# Editing a minibinder against a DUF86 domain-containing protein

The site on this DUF86 domain-containing protein from Cruoricaptor ignavus poses a mixed chemical problem. Its helices present hydrophobic side chains among charged ones, and a short strand beside them offers backbone hydrogen bonds. A binder has to cover the nonpolar surface without stranding polar groups away from water. All structures and binding changes here are computed by a model, not measured.

Target sequence: MKPEDEARLQHILDSADKILEIYSEVDFRKFSEDWRSQDLMIRHFEIIGEAAKHLSEELRNEYDDVEWRAVMGMRNLLIHQYFEVDVATVWNTVSWDLKPFKQKIEGILAKENKA

Starting minibinder, 86 residues: MSLREGLTPEEREELRKAAEIVLEKLRGGKGGGFISMLRPKFDLLEDVLEVFREFAEEAREDGDEEMVEAYERVVRKAEEIARRRQ

Computed backbone of the complex, before any changes:
Amino acid sequence: MKPEDEARLQHILDSADKILEIYSEVDFRKFSEDWRSQDLMIRHFEIIGEAAKHLSEELRNEYDDVEWRAVMGMRNLLIHQYFEVDVATVWNTVSWDLKPFKQKIEGILAKENKA
Amino acid sequence: MSLREGLTPEEREELRKAAEIVLEKLRGGKGGGFISMLRPKFDLLEDVLEVFREFAEEAREDGDEEMVEAYERVVRKAEEIARRRQ
């Protein structure tokens, strides 16, 4: 695995951990009333998508069970103010999609470090 | 009407339907909710044209023909609306 790809995967994990930290510190009611927490989560989703975009094609093709297209497309849509974010769906995405996605990224790092 | 005039409710709905195809293809059928947090909010025809042309060009550079087609559907709808306004 290229050093650049390893660094990008670690950036993804760091941002996923920031989102999970916010998720653990508040409940949905508090989150829905707090634009700062909302913006912080969204910012880290953007970082995840940007890091995924800069991974090598070789890595993304090898691990094609990961939602790379969705995550990269999410970042493109988030940085343009012509898509709005559904706060309740952001909250649910953490448990339903981000946690499984994080586990896949951890699995990549574990596999590549053993190879 | 100019491209800078706001979209009508009917025009927004036409564009929303085209954009749903973009969202479906980005999800890739894997049930990812990452895209589900996003809803189209189109205000100005000029902005839709600018942004989706940029997305199509980026997808073309990446060789992602499926996403090129999806983004271009939105562009074509916006161009149709622009022609009706003339």
């Amino acid at each position: 695995m290229k050093p650049e790809d390893e660094a990008r995967l670690q950036h993804i994990l760091d941002s996923a951990d920031k989102i999970l930290e916010i998720y653990s510190e508040v409940d949905f009611r508090k989150f829905s009333e707090d634009w700062r927490s909302q913006d912080l989560m969204i910012r880290h989703f953007e970082i995840i998508g940007e890091a995924a975009k800069h991974l090598s094609e070789e890595l993304r093709n090898e691990y094609d069970d990961v939602e790379w297209r969705a995550v990269m497309g999410m970042r493109n849509l988030l940085i343009h103010q012509y898509f709005e974010v559904d706060v309740a769906t952001v909250w649910n995405t953490v448990s339903w999609d981000l946690k499984p996605f994080k586990q896949k990224i951890e699995g990549i790092l574990a596999k590549e470090n053993k190879a | 009407m100019s491209l800078r005039e706001g979209l009508t409710p009917e025009e927004r709905e036409e564009l929303r339907k085209a954009a749903e195809i973009v969202l479906e293809k980005l999800r890739g059928g894997k049930g990812g909710g990452f895209i589900s947090m996003l809803r189209p909010k189109f205000d100005l025809l000029e902005d839709v044209l600018e942004v989706f042309r940029e997305f199509a060009e980026e997808a073309r550079e990446d060789g992602d023909e499926e996403m090129v087609e999806a983004y271009e559907r939105v562009v074509r709808k916006a161009e149709e609306i622009a022609r009706r306004r003339q």

Each step edits the binder that is the best design so far and is compared with it.

## Step 1: E54D

Binder Glu54, in the third helix, only grazes target His80. Shortening it to aspartate leaves predicted binding essentially unchanged. Asp54 makes no lasting contact, so there was probably little to lose. The starting design is kept.

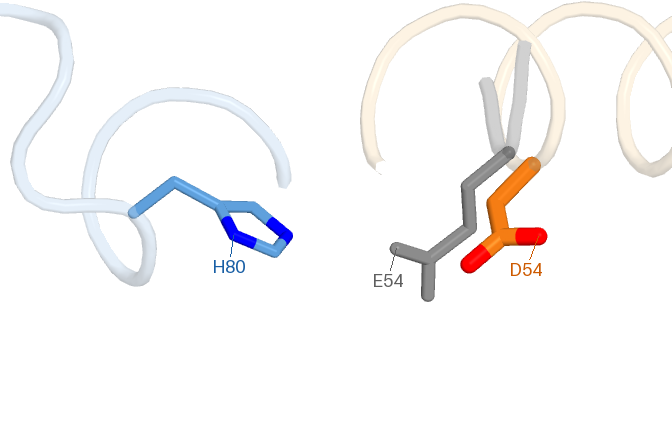
E54D near target His80, with the old side chain in gray, the new one in orange and target residues in blue. Only one of the repeated predictions is pictured each time, with dashes for its possible hydrogen bonds; the text goes by what most predictions agree on, which may be fewer bonds.

## Step 2: L38E/E66D

Leu38, on the binder's strand, rests against target Met74, Leu77, Leu78 and Phe83, while binder Glu66 forms a salt bridge with target Arg69. Predicted binding is far weaker, and the pair is dropped. The model finds no reliable placement for the binder. Burying a carboxylate among hydrophobic residues is the likeliest cause, though the shorter Asp66 may contribute.

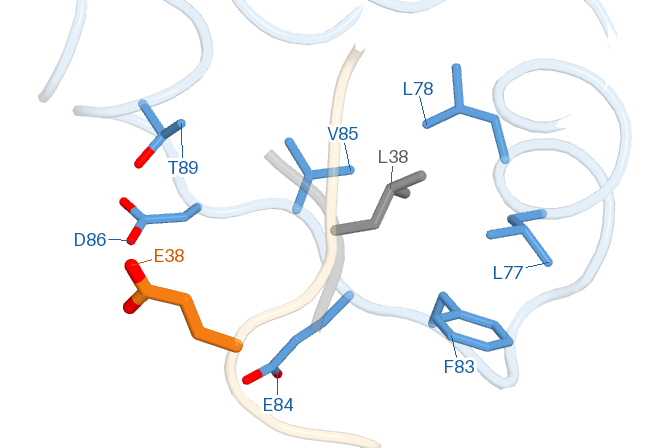
L38E, laid onto the earlier design's pose, near target Leu77, Leu78 and Phe83.

## Step 3: K30I/M67L

Binder Lys30, in a loop, hydrogen-bonds to the backbone of target Asp64, and binder Met67 lies against target Arg69. Predicted binding is reduced, so neither edit stays. Ile30 makes backbone hydrogen bonds with target Asp65 and Glu67 and meets Val66, Phe101 and Lys104. However, Leu67 loses contact, and binder Leu26 and Gly33 give up interactions. The loop's gains apparently fail to cover these losses.

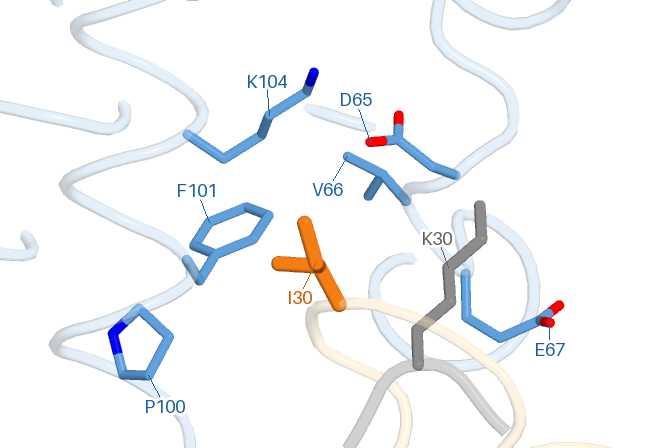
K30I near target Asp65, Val66, Glu67, Phe101 and Lys104, with the old binder laid onto the new pose.

## Step 4: K30R/F52H/D64F

Binder Lys30 bonds to the target backbone, Phe52 touches target Phe83, and binder Asp64 pairs with target Arg69. The triple edit weakens predicted binding and is set aside. Arg30 reaches target Asp65 and Glu67 but sits near the like-charged Lys104. His52 loses the aromatic contact, and Phe64 trades a salt bridge for packing against target Arg69 and Met72. Any of these could be responsible.

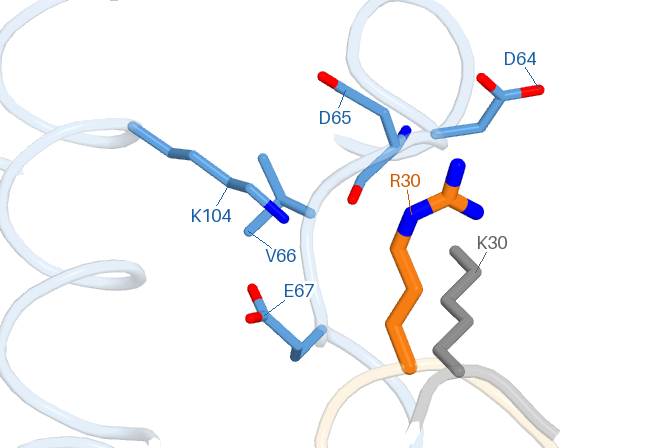
K30R near target Asp64, Asp65, Glu67 and Lys104.

## Step 5: L26Q

Leu26, in the binder's first helix, covers target Arg69, Gly73 and Leu77. With glutamine, predicted binding is weaker, and leucine is retained. Gln26 only skims target Arg69, Ala70 and Gly73. Glycine leaves a shallow hollow on a helix, which a nonpolar side chain probably fills better than an amide.

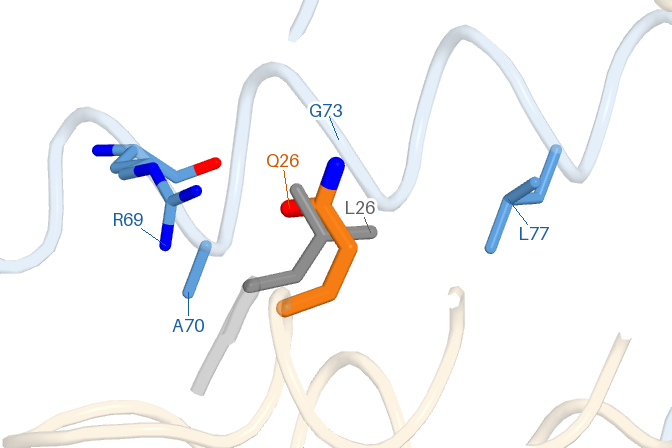
L26Q beside target Arg69, Ala70, Gly73 and Leu77.

## Step 6: G33V/D47I

Binder Gly33 makes a backbone hydrogen bond to target Thr93, and Asp47 both hydrogen-bonds to and leans on target Tyr82. Predicted binding is greatly reduced, and the edits are discarded. No dependable complex emerges. Valine's branching next to the backbone may strain the second helix, and isoleucine cannot hydrogen-bond to the tyrosine, but the two effects cannot be separated.

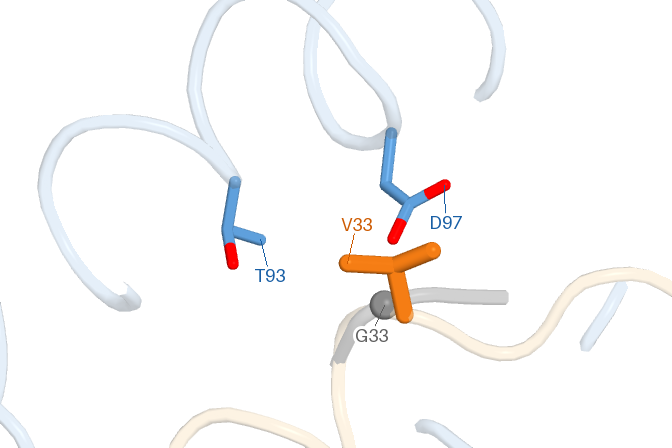
G33V near target Thr93 and Asp97.

## Step 7: F34S

Phe34, in the binder's second helix, sits in a pocket lined by target Phe45, Val71, Met74, Thr93, Asp97, Leu98 and Phe101. Serine makes predicted binding far weaker and is rejected. The binder no longer docks convincingly, presumably because a small polar group leaves this mostly hydrophobic pocket empty.

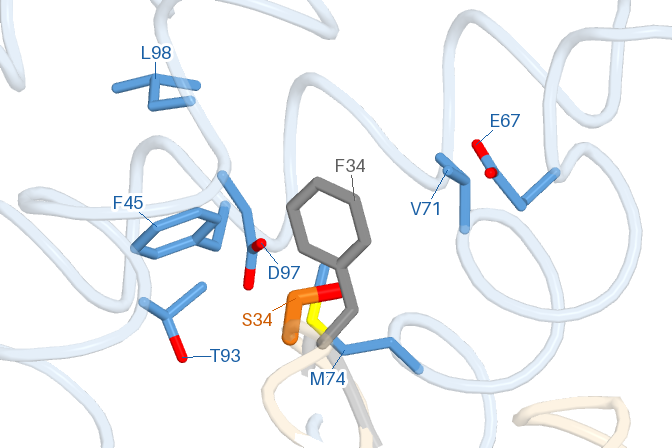
F34S among target Phe45, Val71, Met74, Thr93 and Leu98.

## Step 8: L23A/S36V/D64N

Binder Leu23 brushes target Leu77 and Phe83, Ser36 brushes target Thr89, and binder Asp64 forms a salt bridge with target Arg69. Predicted binding is much reduced, so none is kept. The binder's position becomes uncertain. Asn64 removes a charge and Ala23 may loosen the binder's own core, but no single edit can be blamed.

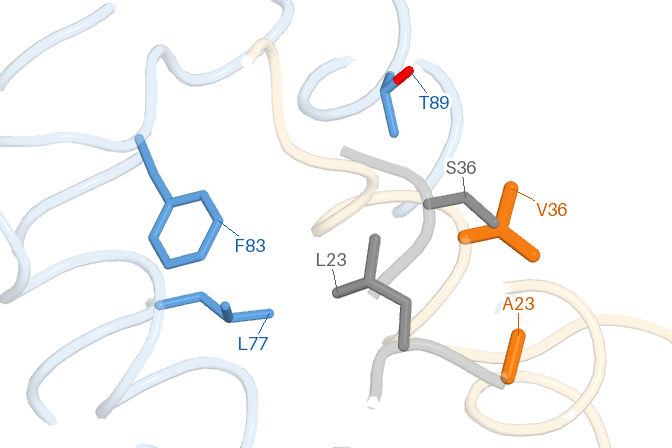
S36V and L23A near target Leu77, Phe83 and Thr89.

## Step 9: I35F

Binder Ile35 lies against target Ala70 and Met74. Phenylalanine gives weaker predicted binding, and isoleucine stays. The ring extends to target Gly73 and Leu77, but binder Leu26 loses target Leu77 and binder Leu38 loses target Met74. It seems to crowd neighbors that already cover this surface.

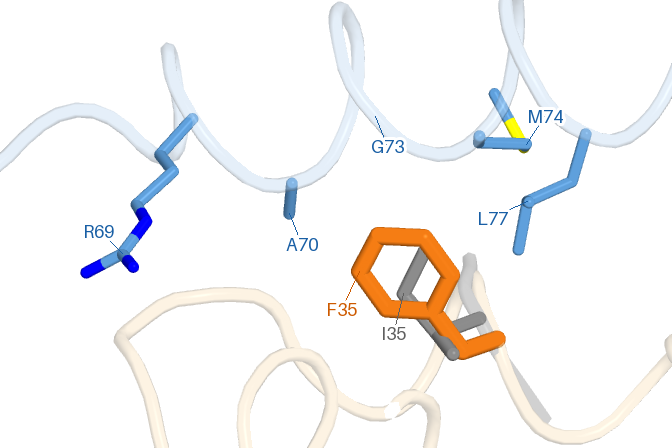
I35F against target Ala70, Gly73, Met74 and Leu77.

## Step 10: A18V/G32S/R39K

Binder Ala18 has no regular target contact, and Gly32 lightly touches target Asp97. Binder Arg39 pairs its backbone with target Glu84 and forms a salt bridge with Asp86. Predicted binding is improved, and this becomes the best design so far. Ser32 adds a hydrogen bond to target Glu67, Lys39 keeps the backbone pairing without the salt bridge, and Val18 stays off the interface. The serine may help, but a few contacts vanish elsewhere and no edit is isolated.

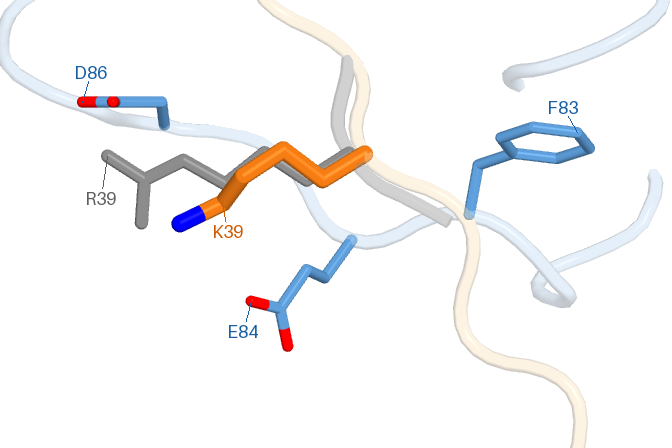
R39K beside target Phe83, Glu84 and Asp86.

## Step 11: S32F/S36R/E66N

Binder Ser32 hydrogen-bonds to target Glu67, Ser36 grazes target Thr89, and Glu66 pairs with target Arg69. Predicted binding is far weaker, and all are abandoned. The model cannot settle on a bound arrangement. Removing a hydrogen bond and a charge pair while adding bulk near the pocket offers several possible causes.

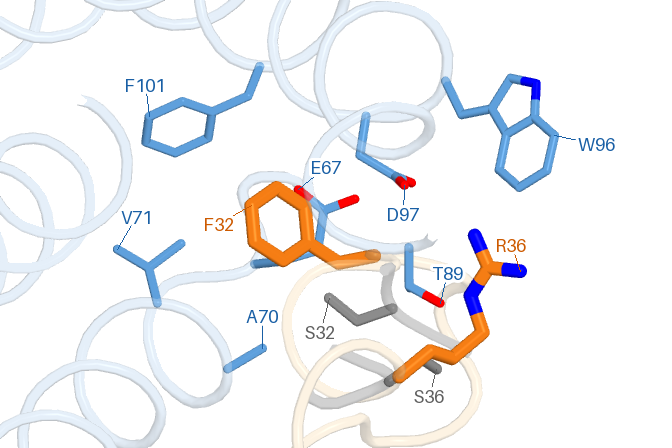
S32F and S36R near target Glu67, Thr89, Trp96 and Asp97.

## Step 12: D47Q

In the best design so far, binder Asp47 rests on target Tyr82 without its earlier hydrogen bond. Glutamine strengthens predicted binding and is carried forward. Gln47 touches the same tyrosine, while nearby contacts with target Phe83 shift. A longer, neutral side chain may suit the ring better, though the contacts do not clearly explain the gain.

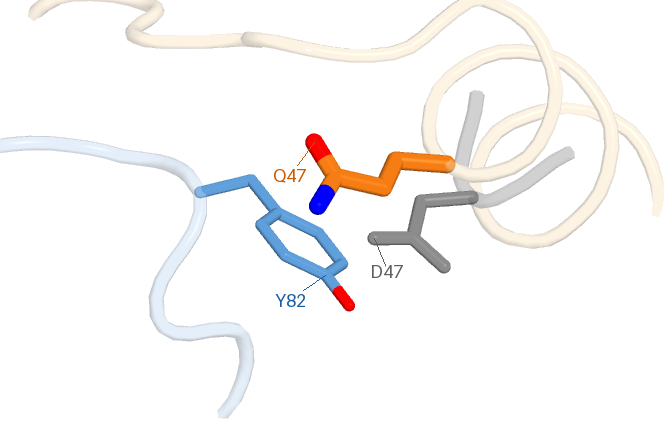
D47Q beside target Tyr82.

## Step 13: K25L

Binder Lys25 now makes only glancing contact with target Arg69. Leucine sharply reduces predicted binding and is not adopted. No trustworthy docking results, which so slight a contact does not explain. The lysine may matter to the binder's own shape.

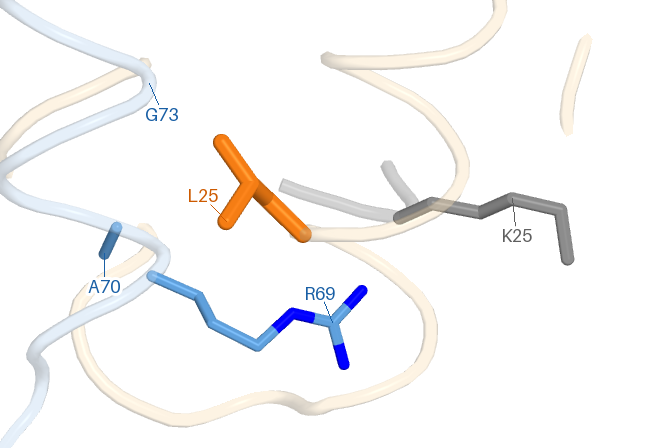
K25L near target Arg69, Ala70 and Gly73.

## Step 14: K39N

Binder Lys39 pairs its backbone with target Glu84 and, in the current model, also forms a salt bridge with Asp86. Predicted binding is about the same with asparagine, so lysine remains. Asn39 preserves only the backbone bond, suggesting that strand pairing matters more here than charge.

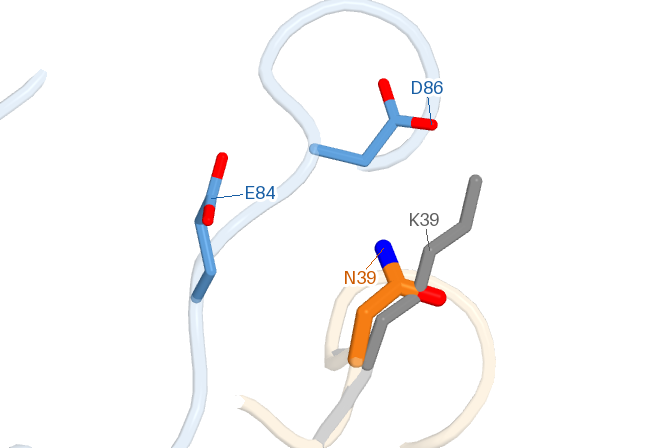
K39N beside target Glu84 and Asp86.

## Step 15: K17E/L38V

Binder Lys17 makes no consistent target contact, while Leu38 touches target Met74, Leu77 and Leu78. Predicted binding is effectively unchanged, and the pair is not retained. Glu17 stays clear of the target. Val38 loses Met74, but binder Met37 picks it up and Ile35 reaches target Leu77. Neighbors apparently compensate for a smaller residue that is still hydrophobic.

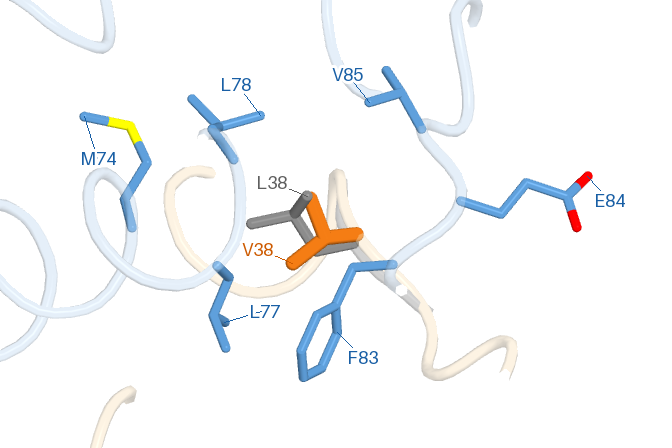
L38V near target Met74, Leu77 and Leu78.

## Step 16: F34L

Binder Phe34 fills the pocket around target Phe45, Val71, Met74, Leu98 and Phe101. With leucine, predicted binding is far weaker, so phenylalanine stays. Leu34 reaches only target Met74, Thr93 and Asp97. Together with the serine result, this suggests that the pocket needs the ring's size and shape as well as its nonpolar character.

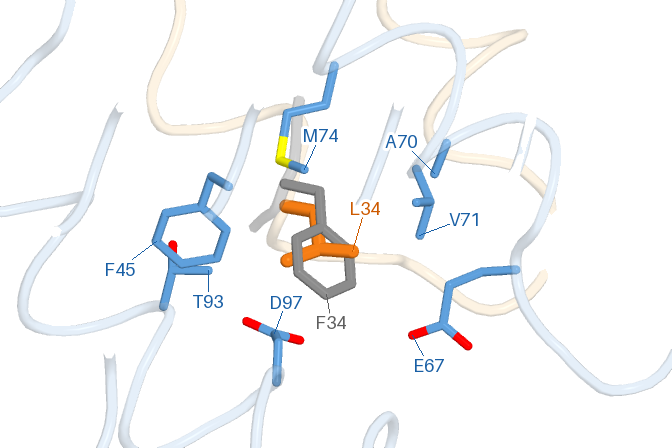
F34L among target Phe45, Val71, Met74, Thr93 and Asp97.

## Step 17: G33R/S36Y

The backbone of binder Gly33 hydrogen-bonds to target Thr93 and Asp97, and Ser36 skims target Thr89. Predicted binding is heavily reduced, and both edits are dropped. Arg33 lies against Asp97 without those bonds, and Tyr36 still only skims Thr89. Binder Phe34 loses target Asp97 and Leu98, so the new side chains may be unseating it.

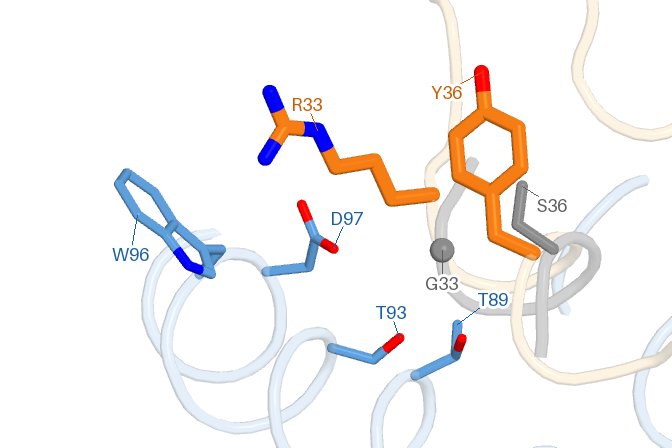
G33R and S36Y near target Thr89, Thr93, Trp96 and Asp97.

## Step 18: G33L/E58D

Binder Gly33 bonds through its backbone to target Thr93 and Asp97. Binder Glu58 forms a salt bridge with target Lys53 and a hydrogen bond with Asn76. Predicted binding is stronger, and both edits are kept. Asp58 preserves its interactions, while Leu33 keeps the backbone bonds and adds packing against target Asn92, Thr93, Trp96 and Asp97. Leucine is the likelier contributor, though it is not tested alone. Unlike valine it branches away from the backbone, and unlike arginine it is compact and nonpolar.

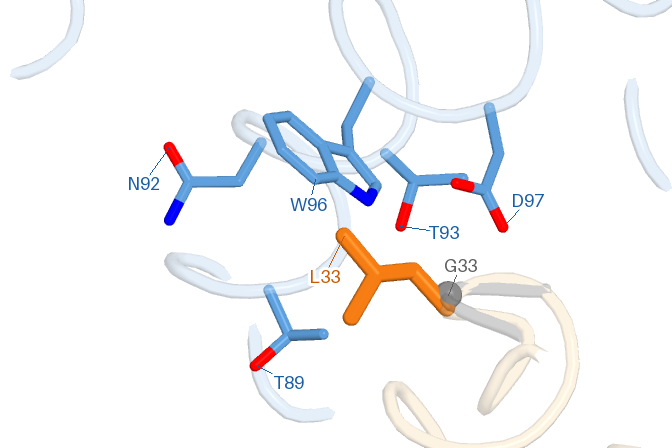
G33L against target Asn92, Thr93, Trp96 and Asp97.

## The resulting design

The best design overall carries A18V/G32S/G33L/R39K/D47Q/E58D. Its predicted binding is far stronger than the start's, and its interface is modelled with confidence.

Final sequence: MSLREGLTPEEREELRKVAEIVLEKLRGGKGSLFISMLKPKFDLLEQVLEVFREFAEDAREDGDEEMVEAYERVVRKAEEIARRRQ

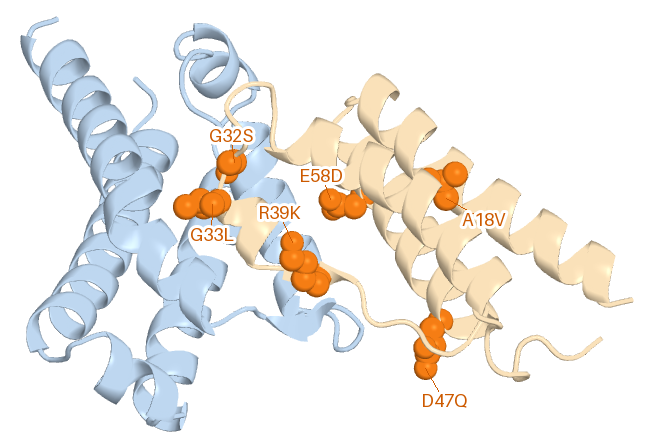
The final complex, with the target in pale blue, the binder in pale orange and side chains that differ from the start as orange spheres.

## What this target wants from a binder

The predictions most clearly favor phenylalanine at binder position 34, filling the pocket formed by target Phe45, Val71, Met74, Leu98 and Phe101. Around it they favor aliphatic side chains: Leu26 over target Gly73, Ile35 beside Met74, leucine or valine at 38 against Leu77 and Leu78, and probably Leu33 against Trp96 with its backbone bonds intact.

Along the target strand, binder residues 37, 39 and 41 pair with the backbone of Asp86, Glu84 and Tyr82, and charge at 39 appears dispensable. Glutamine is preferred to aspartate at 47, beside target Tyr82. At the rim, the best model places binder Asp58 and Asp62 by target Lys53, and binder Asp64 and Glu66 by target Arg69, although their individual value is untested.

The predictions argue against shrinking Phe34, putting an aromatic ring at 35, making 26 polar or replacing Lys25 with leucine. With less certainty, since these edits came in combinations, they also disfavor a charge at 38, a larger residue at 36 and disturbing the acids that face target Arg69.